The target is a Clp R domain-containing protein from Kitasatospora.

Target sequence: MTEHTLAPTDGPDALDDLLDAARAGTVERGHNEVATGHLLLALHGQVPGVAPGALAEAVGRSLAAHTWSRFPVPAGEFPPLSRYAGEVHQRLADGGPGPLAARLPPAVLECEPSGPGRLALHALGLTTRRAHRELVSAAAGRVSAPAGRRAGARRGRSRPAW

Starting nanobody, numbered sequentially along the chain: DVQLVESGGGLVQPGGSLRLSCAASGRTSSIRTMGWFRQAPGKEREFVVAILRGGSTKDAVSLEGRFTISRDNAKNTVYLQINSLRPEDTAVYYCASYSSALVTRASSPDNYDYWGQGTLVTVSS

Backbone model:
């Protein structure tokens, strides 16, 4: 049986898991809002069409160069989504074919006119057209999967200890 | 539903340390944030510290870093380590949780879906 791995089906909590991971990365870096770059970092190993290490490096550079608001996150609060990260979140929440990691780059490129996510994707040559092509390919693999139902996030993503 | 049970309260001397536990059961996979609050007699319930599912924490600045939250995922339990205890730390300590990934104000009790019954910490002079 030839190994042709189909794109994994996201679990029902995948978008919320993305937000949690992105927010954790934001806190770790001392940033005061969750930007589109943090969303990309949270899924960097799963984004089709780019190498995980290259994406992580490009986003890291873009976040380091980004001009952050001077207003600190108030005590007892976690960083909120930036305006464009919020728009990307809403677009992802509206749904669509394909895994979340394939849908994220086109959403960033379409929602954010300039900023850390767009800059990182462009540095890697992932244009809007190319990001959509990767999405179509990922969605077609999922739709055409002869292996039947894909219930099985088998890792801890949908079943953390808490 | 989620159930939270605190333990570890008791009588301690000023300058001492204490570790509180909060064991979660039920739909624990739905929990996105857990936090500790406290309520001294005659005062409003106040925020102490919270931890996200991803491990990041935020605390109340007024507590000067004396309160640390940690978790044991295998036991579905979070802990509150209280150091350099002072008489003003005397309060009932409550564990709480919420399940929304969009809520960021961990310091607001109104955002929490589930609460424990509380455990009393008394710091005697």
């Amino acid at each position: 049986m030839t190994e042709h791995t189909l794109a994994p089906t996201d679990g029902p909590d995948a978008l919320d898991d993305l937000l949690d991971a992105a927010r954790a990365g934001t806190v770790e870096r001392g940033h005061n809002e969750v930007a589109t770059g943090h969303l990309l970092l949270a899924l960097h190993g799963q984004v089709p069409g780019v190498a995980p290490g290259a994406l992580a490096e490009a986003v890291g550079r873009s976040l380091a160069a980004h001009t952050w608001s001077r207003f600190p996150v108030p005590a007892g609060e976690f960083p909120p989504l930036s305006r464009y990260a919020g728009e990307v979140h809403q677009r992802l929440a509206d749904g669509g074919p394909g895994p979340l990691a394939a849908r994220l780059p086109p959403a960033v490129l379409e929602c954010e006119p300039s900023g850390p996510g767009r800059l990182a994707l462009h540095a890697l040559g992932l244009t809007t057209r190319r990001a959509h092509r990767e999405l179509v390919s990922a969605a077609a693999g999922r739709v055409s999967a002869p292996a039947g139902r894909r219930a099985g996030a088998r890792r801890g993503r949908s079943r953390p200890a808490w | 539903d989620v159930q939270l049970v605190e333990s570890g309260g008791g009588l301690v001397q000023p300058g001492g340390s204490l570790r509180l536990s909060c064991a979660a059961s039920g739909r624990t996979s739905s929990i996105r944030t857990m936090g500790w609050f406290r309520q001294a007699p005659g005062k409003e319930r106040e925020f102490v510290v919270a931890i996200l599912r991803g491990g990041s924490t935020k605390d109340a600045v007024s507590l000067e870093g004396r309160f640390t939250i940690s978790r044991d995922n295998a036991k579905n339990t979070v802990y509150l380590q209280i150091n350099s205890l002072r008489p003003e730390d005397t309060a009932v300590y409550y564990c709480a949780s919420y399940s929304s990934a969009l809520v960021t104000r961990a310091s607001s009790p109104d955002n929490y879906d589930y609460w424990g019954q509380g455990t009393l910490v008394t710091v005697s002079s």

Every structure and binding effect described here comes from computation, not from measurement.

We begin in the nanobody's CDR3 with A101->H. The alanine rests against the target's D16 and L19, and its backbone hydrogen-bonds to R23 of the same helix. This substitution is predicted to diminish binding sharply. No reliable pose emerges, probably because an imidazole ring cannot fit where a methyl group sits so close to the helix.

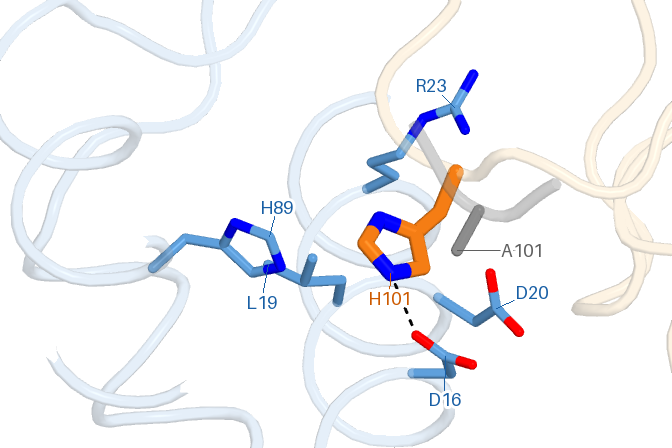
A101->H near the target's D16, L19, D20 and R23, with the old side chain in gray, the new one in orange and target residues in blue. The close-ups each come from a single predicted structure, whose polar contacts are dashed; the text goes by what most predictions agree on, which may be fewer bonds.

In CDR2, L52->I changes a leucine that lies against the target's R23 and F78. The variant is predicted to destabilize the complex, and its placement becomes uncertain. Isoleucine is just as hydrophobic but branches nearer the backbone, so shape may be the issue.

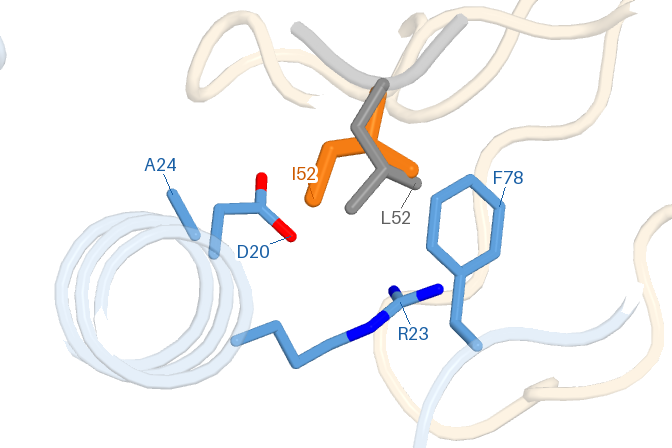
L52->I with the target's D20, R23, A24 and F78.

Next door, R53->T replaces an arginine that forms a salt bridge with the target's D17. A large loss of binding is predicted, with no dependable docking. Threonine is short and neutral, and presumably cannot engage this acidic stretch of helix as arginine does.

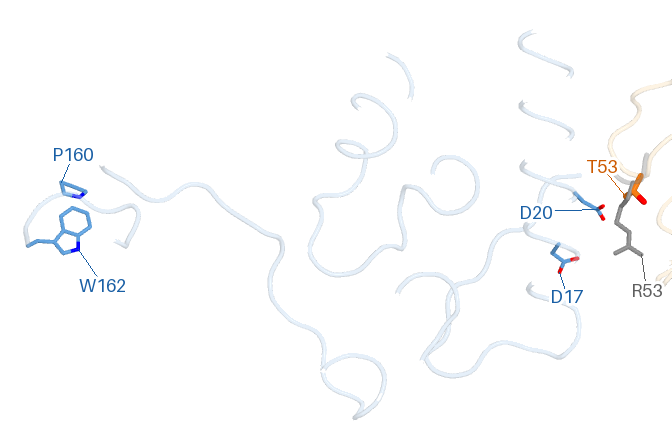
R53->T with the target's D17 and D20.

R32->K takes us to CDR1, where the arginine touches the target's D16 and forms salt bridges with D17 and D20. This is predicted to destabilize the complex severely, leaving no trustworthy pose. Lysine keeps the charge, so the likely loss is arginine's broad guanidinium group, which can span neighboring carboxylates.

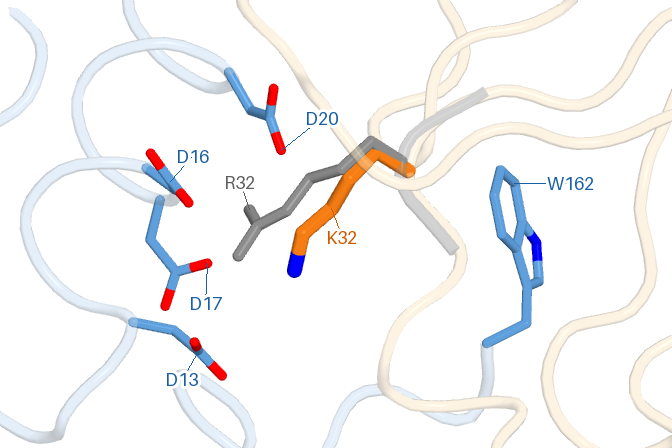
R32->K, overlaid on the parent's pose, with the target's D13, D16, D17 and D20.

Back in CDR2, K58->R changes a lysine lying along E77 and F78 in a target loop. The substitution is predicted to boost binding. Arginine keeps those contacts, adds G76 and hydrogen-bonds to the backbone of E77. Its greater reach and extra donors probably suit a loop with exposed carbonyls. R58 joins the parent sequence.

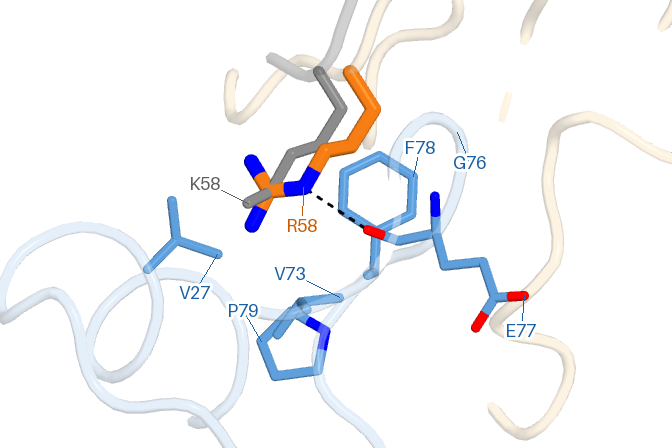
K58->R with the target's V73, G76, E77 and F78.

On that parent, L52->N puts a small amide in place of the leucine touching the target's R23 and F78. Predicted binding falls steeply, and the nanobody has no well-defined position. In this sequence context, asparagine apparently gains nothing to offset the lost leucine packing.

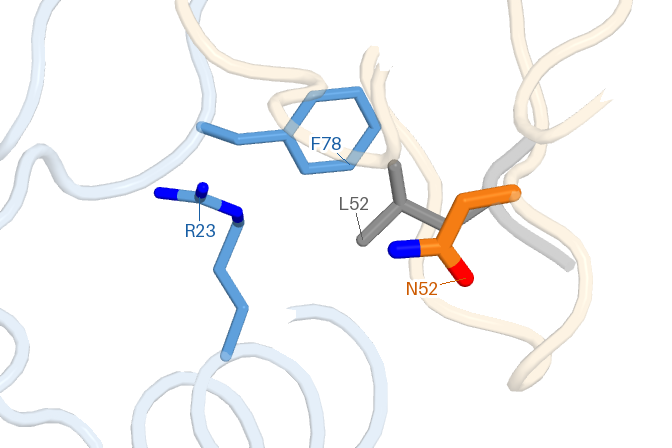
L52->N, overlaid on the parent's pose, with the target's R23 and F78.

R32->N returns to the CDR1 arginine, which in this parent lies against the target's D16 and D17 and pairs with the charges of D17 and D20. The complex is predicted to be greatly destabilized, and no convincing pose is found. Asparagine can donate hydrogen bonds, but it likely lacks the length and charge these aspartates call for.

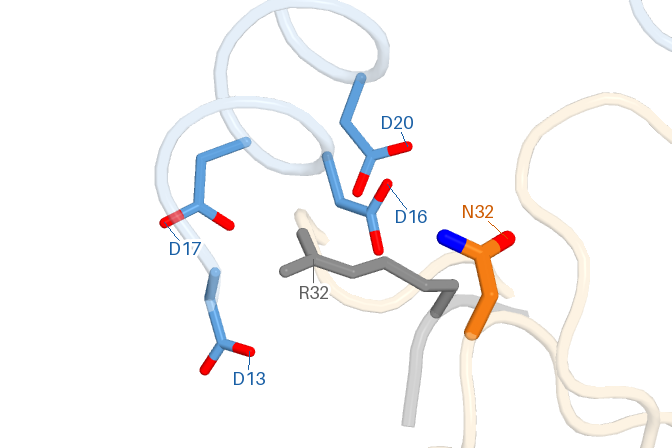
R32->N with the target's D13, D16, D17 and D20.

R32->Y offers the same target aspartates an aromatic ring and a hydroxyl. It is predicted to diminish binding heavily, with the binding mode unresolved. Tyrosine has reach, but a neutral side chain seems a poor substitute for the salt bridges.

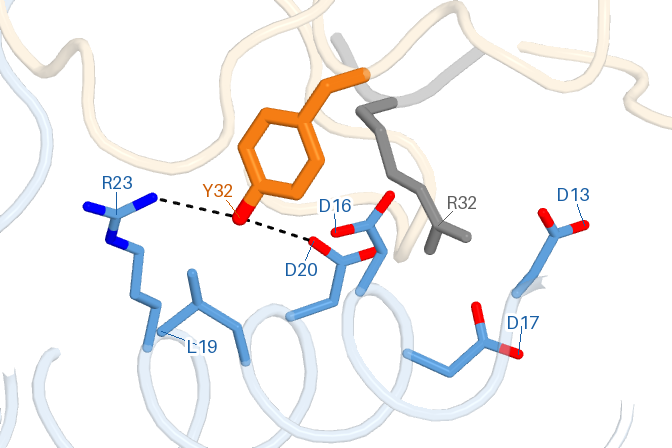
R32->Y with the target's D16, D17, L19, D20 and R23.

One variant combines A50->W in CDR2 with L102->D and R105->N in CDR3. A50 grazes the target's F78, L102 sits against L19 and H89, and R105 forms a salt bridge with E77. Together they are predicted to destabilize the complex strongly, and no credible pose remains. Crowding near F78, a charge on a hydrophobic contact and a lost ion pair could each contribute, and we cannot separate them.

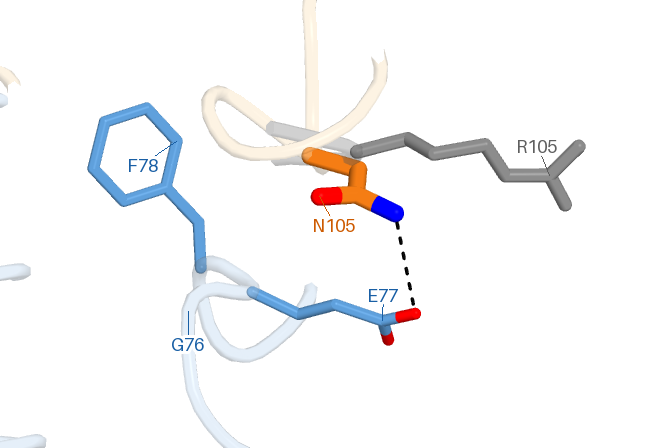
R105->N with the target's G76, E77 and F78.

Now take L52->F and S56->A in CDR2, along with Y98->E in CDR3. L52 contacts the target's R23 and F78, S56 touches V27, and Y98 only brushes F78. The prediction is a major drop in binding, without a reliable structure. Added bulk or a new negative charge near F78 might be responsible, but this variant isolates neither.

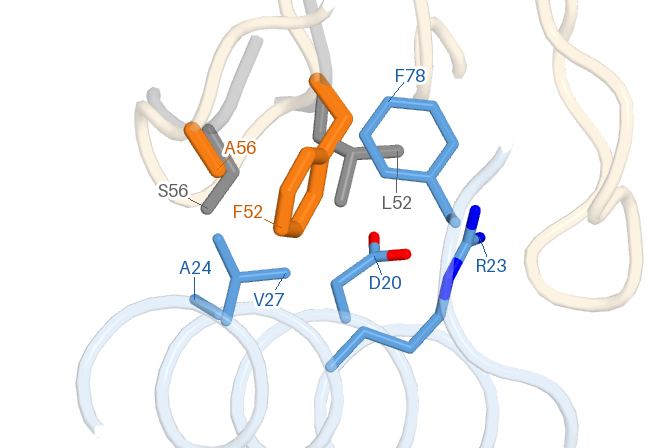
L52->F and S56->A with the target's D20, R23, A24, V27 and F78.

S56->A on its own simply removes the hydroxyl from the serine beside the target's V27. This is predicted to stabilize the complex substantially. The alanine meets both A24 and V27, and the nanobody's A50 now settles against F78. A methyl group probably suits this nonpolar patch better than a hydroxyl that prefers water. The result also points to L52->F, Y98->E or both as the trouble in the preceding variant. A56 is carried forward.

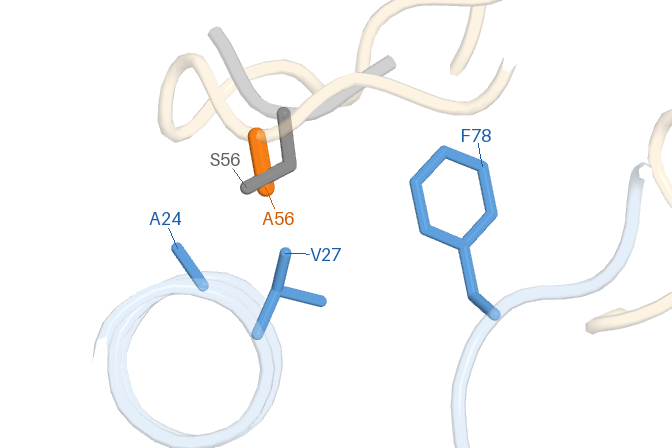
S56->A with the target's A24, V27 and F78.

I51->P, T57->S and D59->R come together in CDR2. The original residues make only glancing contact with the target: I51 with F78, T57 with V27 and F78, and D59 with G76. The trio is predicted to diminish binding drastically, and the docking is left in doubt. Such light contacts explain little, though proline could distort the strand or the charge reversal could disturb its surroundings.

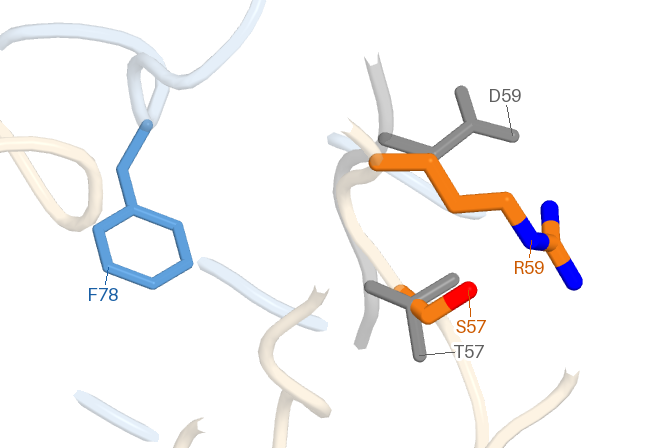
D59->R and T57->S with the target's F78.

Another variant pairs L52->N with V103->T and P109->E in CDR3. In this parent, L52 touches the target's R23, A24 and F78, while V103 and P109 have no lasting contact with it. The combination is predicted to boost binding.

N52 keeps contact with the target's F78 and hydrogen-bonds to both the side chain and backbone of D20. T103 just skims F78, and E109 makes no steady contact. Elsewhere in the nanobody, R32 gains a hydrogen bond to the backbone of D16, T33 meets F78 and R53 leans on D20, while A50 loses its packing on F78 and R58 leaves V27.

Recall that L52->N alone was strongly unfavorable before A56 was present. Its effect therefore seems to depend on A56, the CDR3 changes or both, and no single substitution can take the credit. All three enter the parent sequence.

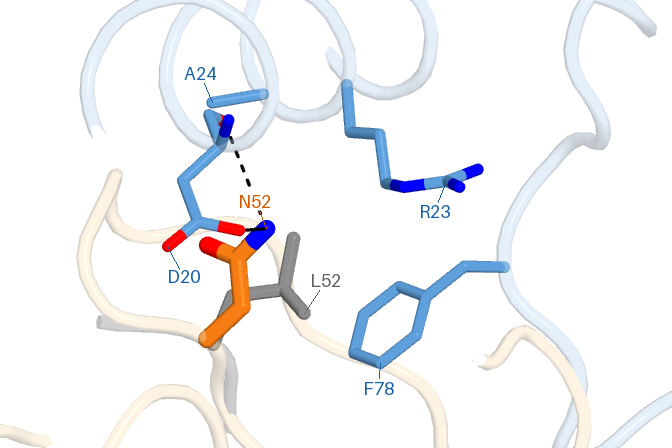
L52->N with the target's D20, R23, A24 and F78.

R53->P alters the CDR2 arginine that now rests on the target's D20. It is predicted to destabilize the complex markedly, and no firm pose results. Like threonine, proline removes a long, positive side chain from an acidic surface, and it may also strain the loop beside N52.

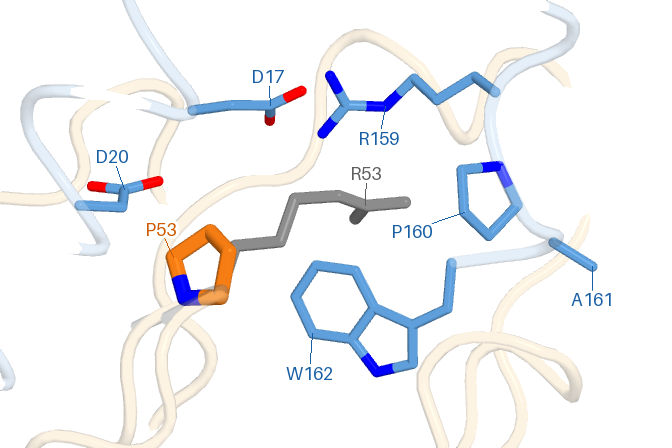
R53->P, overlaid on the parent's pose, with the target's D17 and D20.

In CDR3, S107->R replaces a serine that nestles against the target's G76 and shares a backbone hydrogen bond with it. Much weaker binding is predicted, with no clear placement. Where the main chains approach this closely, there is probably too little room for arginine.

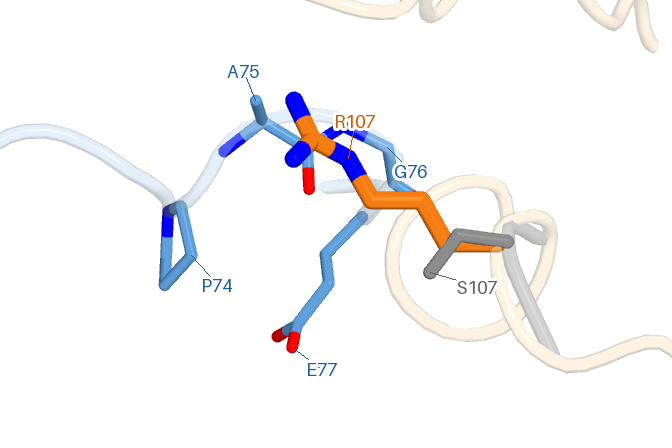
S107->R, overlaid on the parent's pose, with the target's P74, A75, G76 and E77.

T103->M lengthens a CDR3 residue that is only at the fringe of the target's F78. The substitution is predicted to diminish binding by a wide margin, and the pose is uncertain. That faint contact does not explain the effect. Valine and threonine are both compact and beta-branched, so they may support the loop in a way methionine does not.

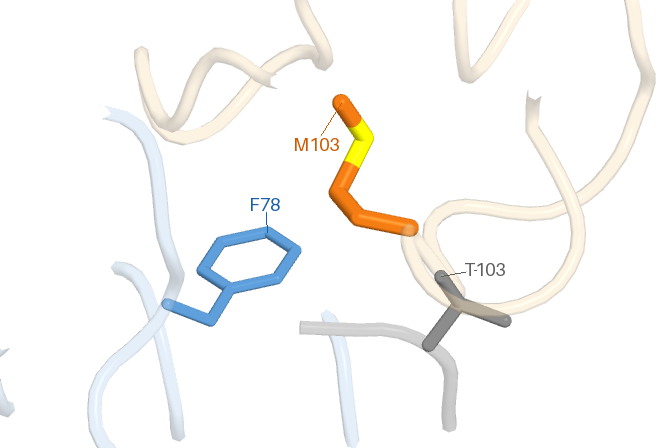
T103->M with the target's F78.

R32->W puts an indole in place of the CDR1 arginine, which forms salt bridges with the target's D17 and D20 and both touches D16 and hydrogen-bonds to its backbone. The predicted result is a far less stable complex.

The tryptophan lies against the target's L19, D20 and R23, and the nanobody's R53 takes over the salt bridges to D17 and D20. However, N52 loses its packing and backbone hydrogen bond at D20, and A101 loses contact with D16. The new packing apparently cannot make up for the network organized around R32.

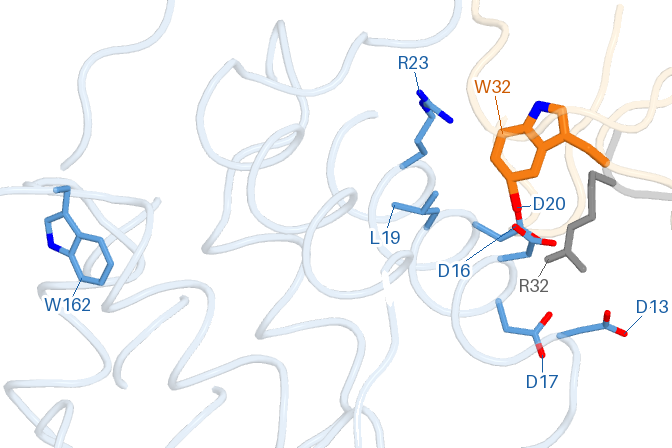
R32->W with the target's D16, D17, L19, D20 and R23.

The best design overall carries L52->N, S56->A, K58->R, V103->T and P109->E. It has a confidently modelled interface and is predicted to bind far better than the starting nanobody.

Final sequence: DVQLVESGGGLVQPGGSLRLSCAASGRTSSIRTMGWFRQAPGKEREFVVAINRGGATRDAVSLEGRFTISRDNAKNTVYLQINSLRPEDTAVYYCASYSSALTTRASSEDNYDYWGQGTLVTVSS

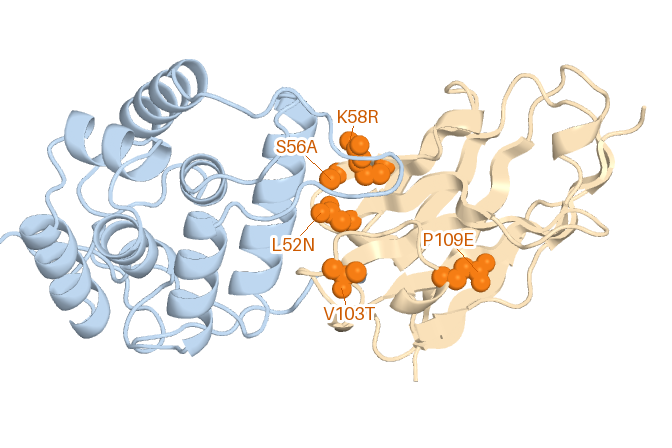
The whole final complex, with the target in pale blue, the nanobody in pale orange and the side chains that differ from the start as orange spheres.

So what does this target want? Along its acidic helix, the predictions favor arginine at nanobody position 32, bridging D17 and D20, with another arginine at 53. They favor alanine at 101, close to the target's D16 and L19, and alanine at 56, against A24 and V27. The nanobody's L102 covers the target's L19 and H89, though it was never changed alone. At position 52, asparagine can hydrogen-bond to the target's D20, but it is favored only in the company of A56, T103 and E109.

On the target's loop, the predictions favor arginine at nanobody position 58, which in the final model reaches the backbone of V73, P74 and E77. The nanobody's D59, A106 and S107 pair backbone to backbone with the target's G76, and T104 does so with F78. That phenylalanine is surrounded by the nanobody's T33, N52, A56, R58, T104 and A106.

The predictions argue against replacing R32, even with lysine, against removing the arginine at 53, and against bulky side chains at 101, 103 and 107. What they favor is arginine facing the target's carboxylates and exposed carbonyls, and small residues wherever the two backbones come close.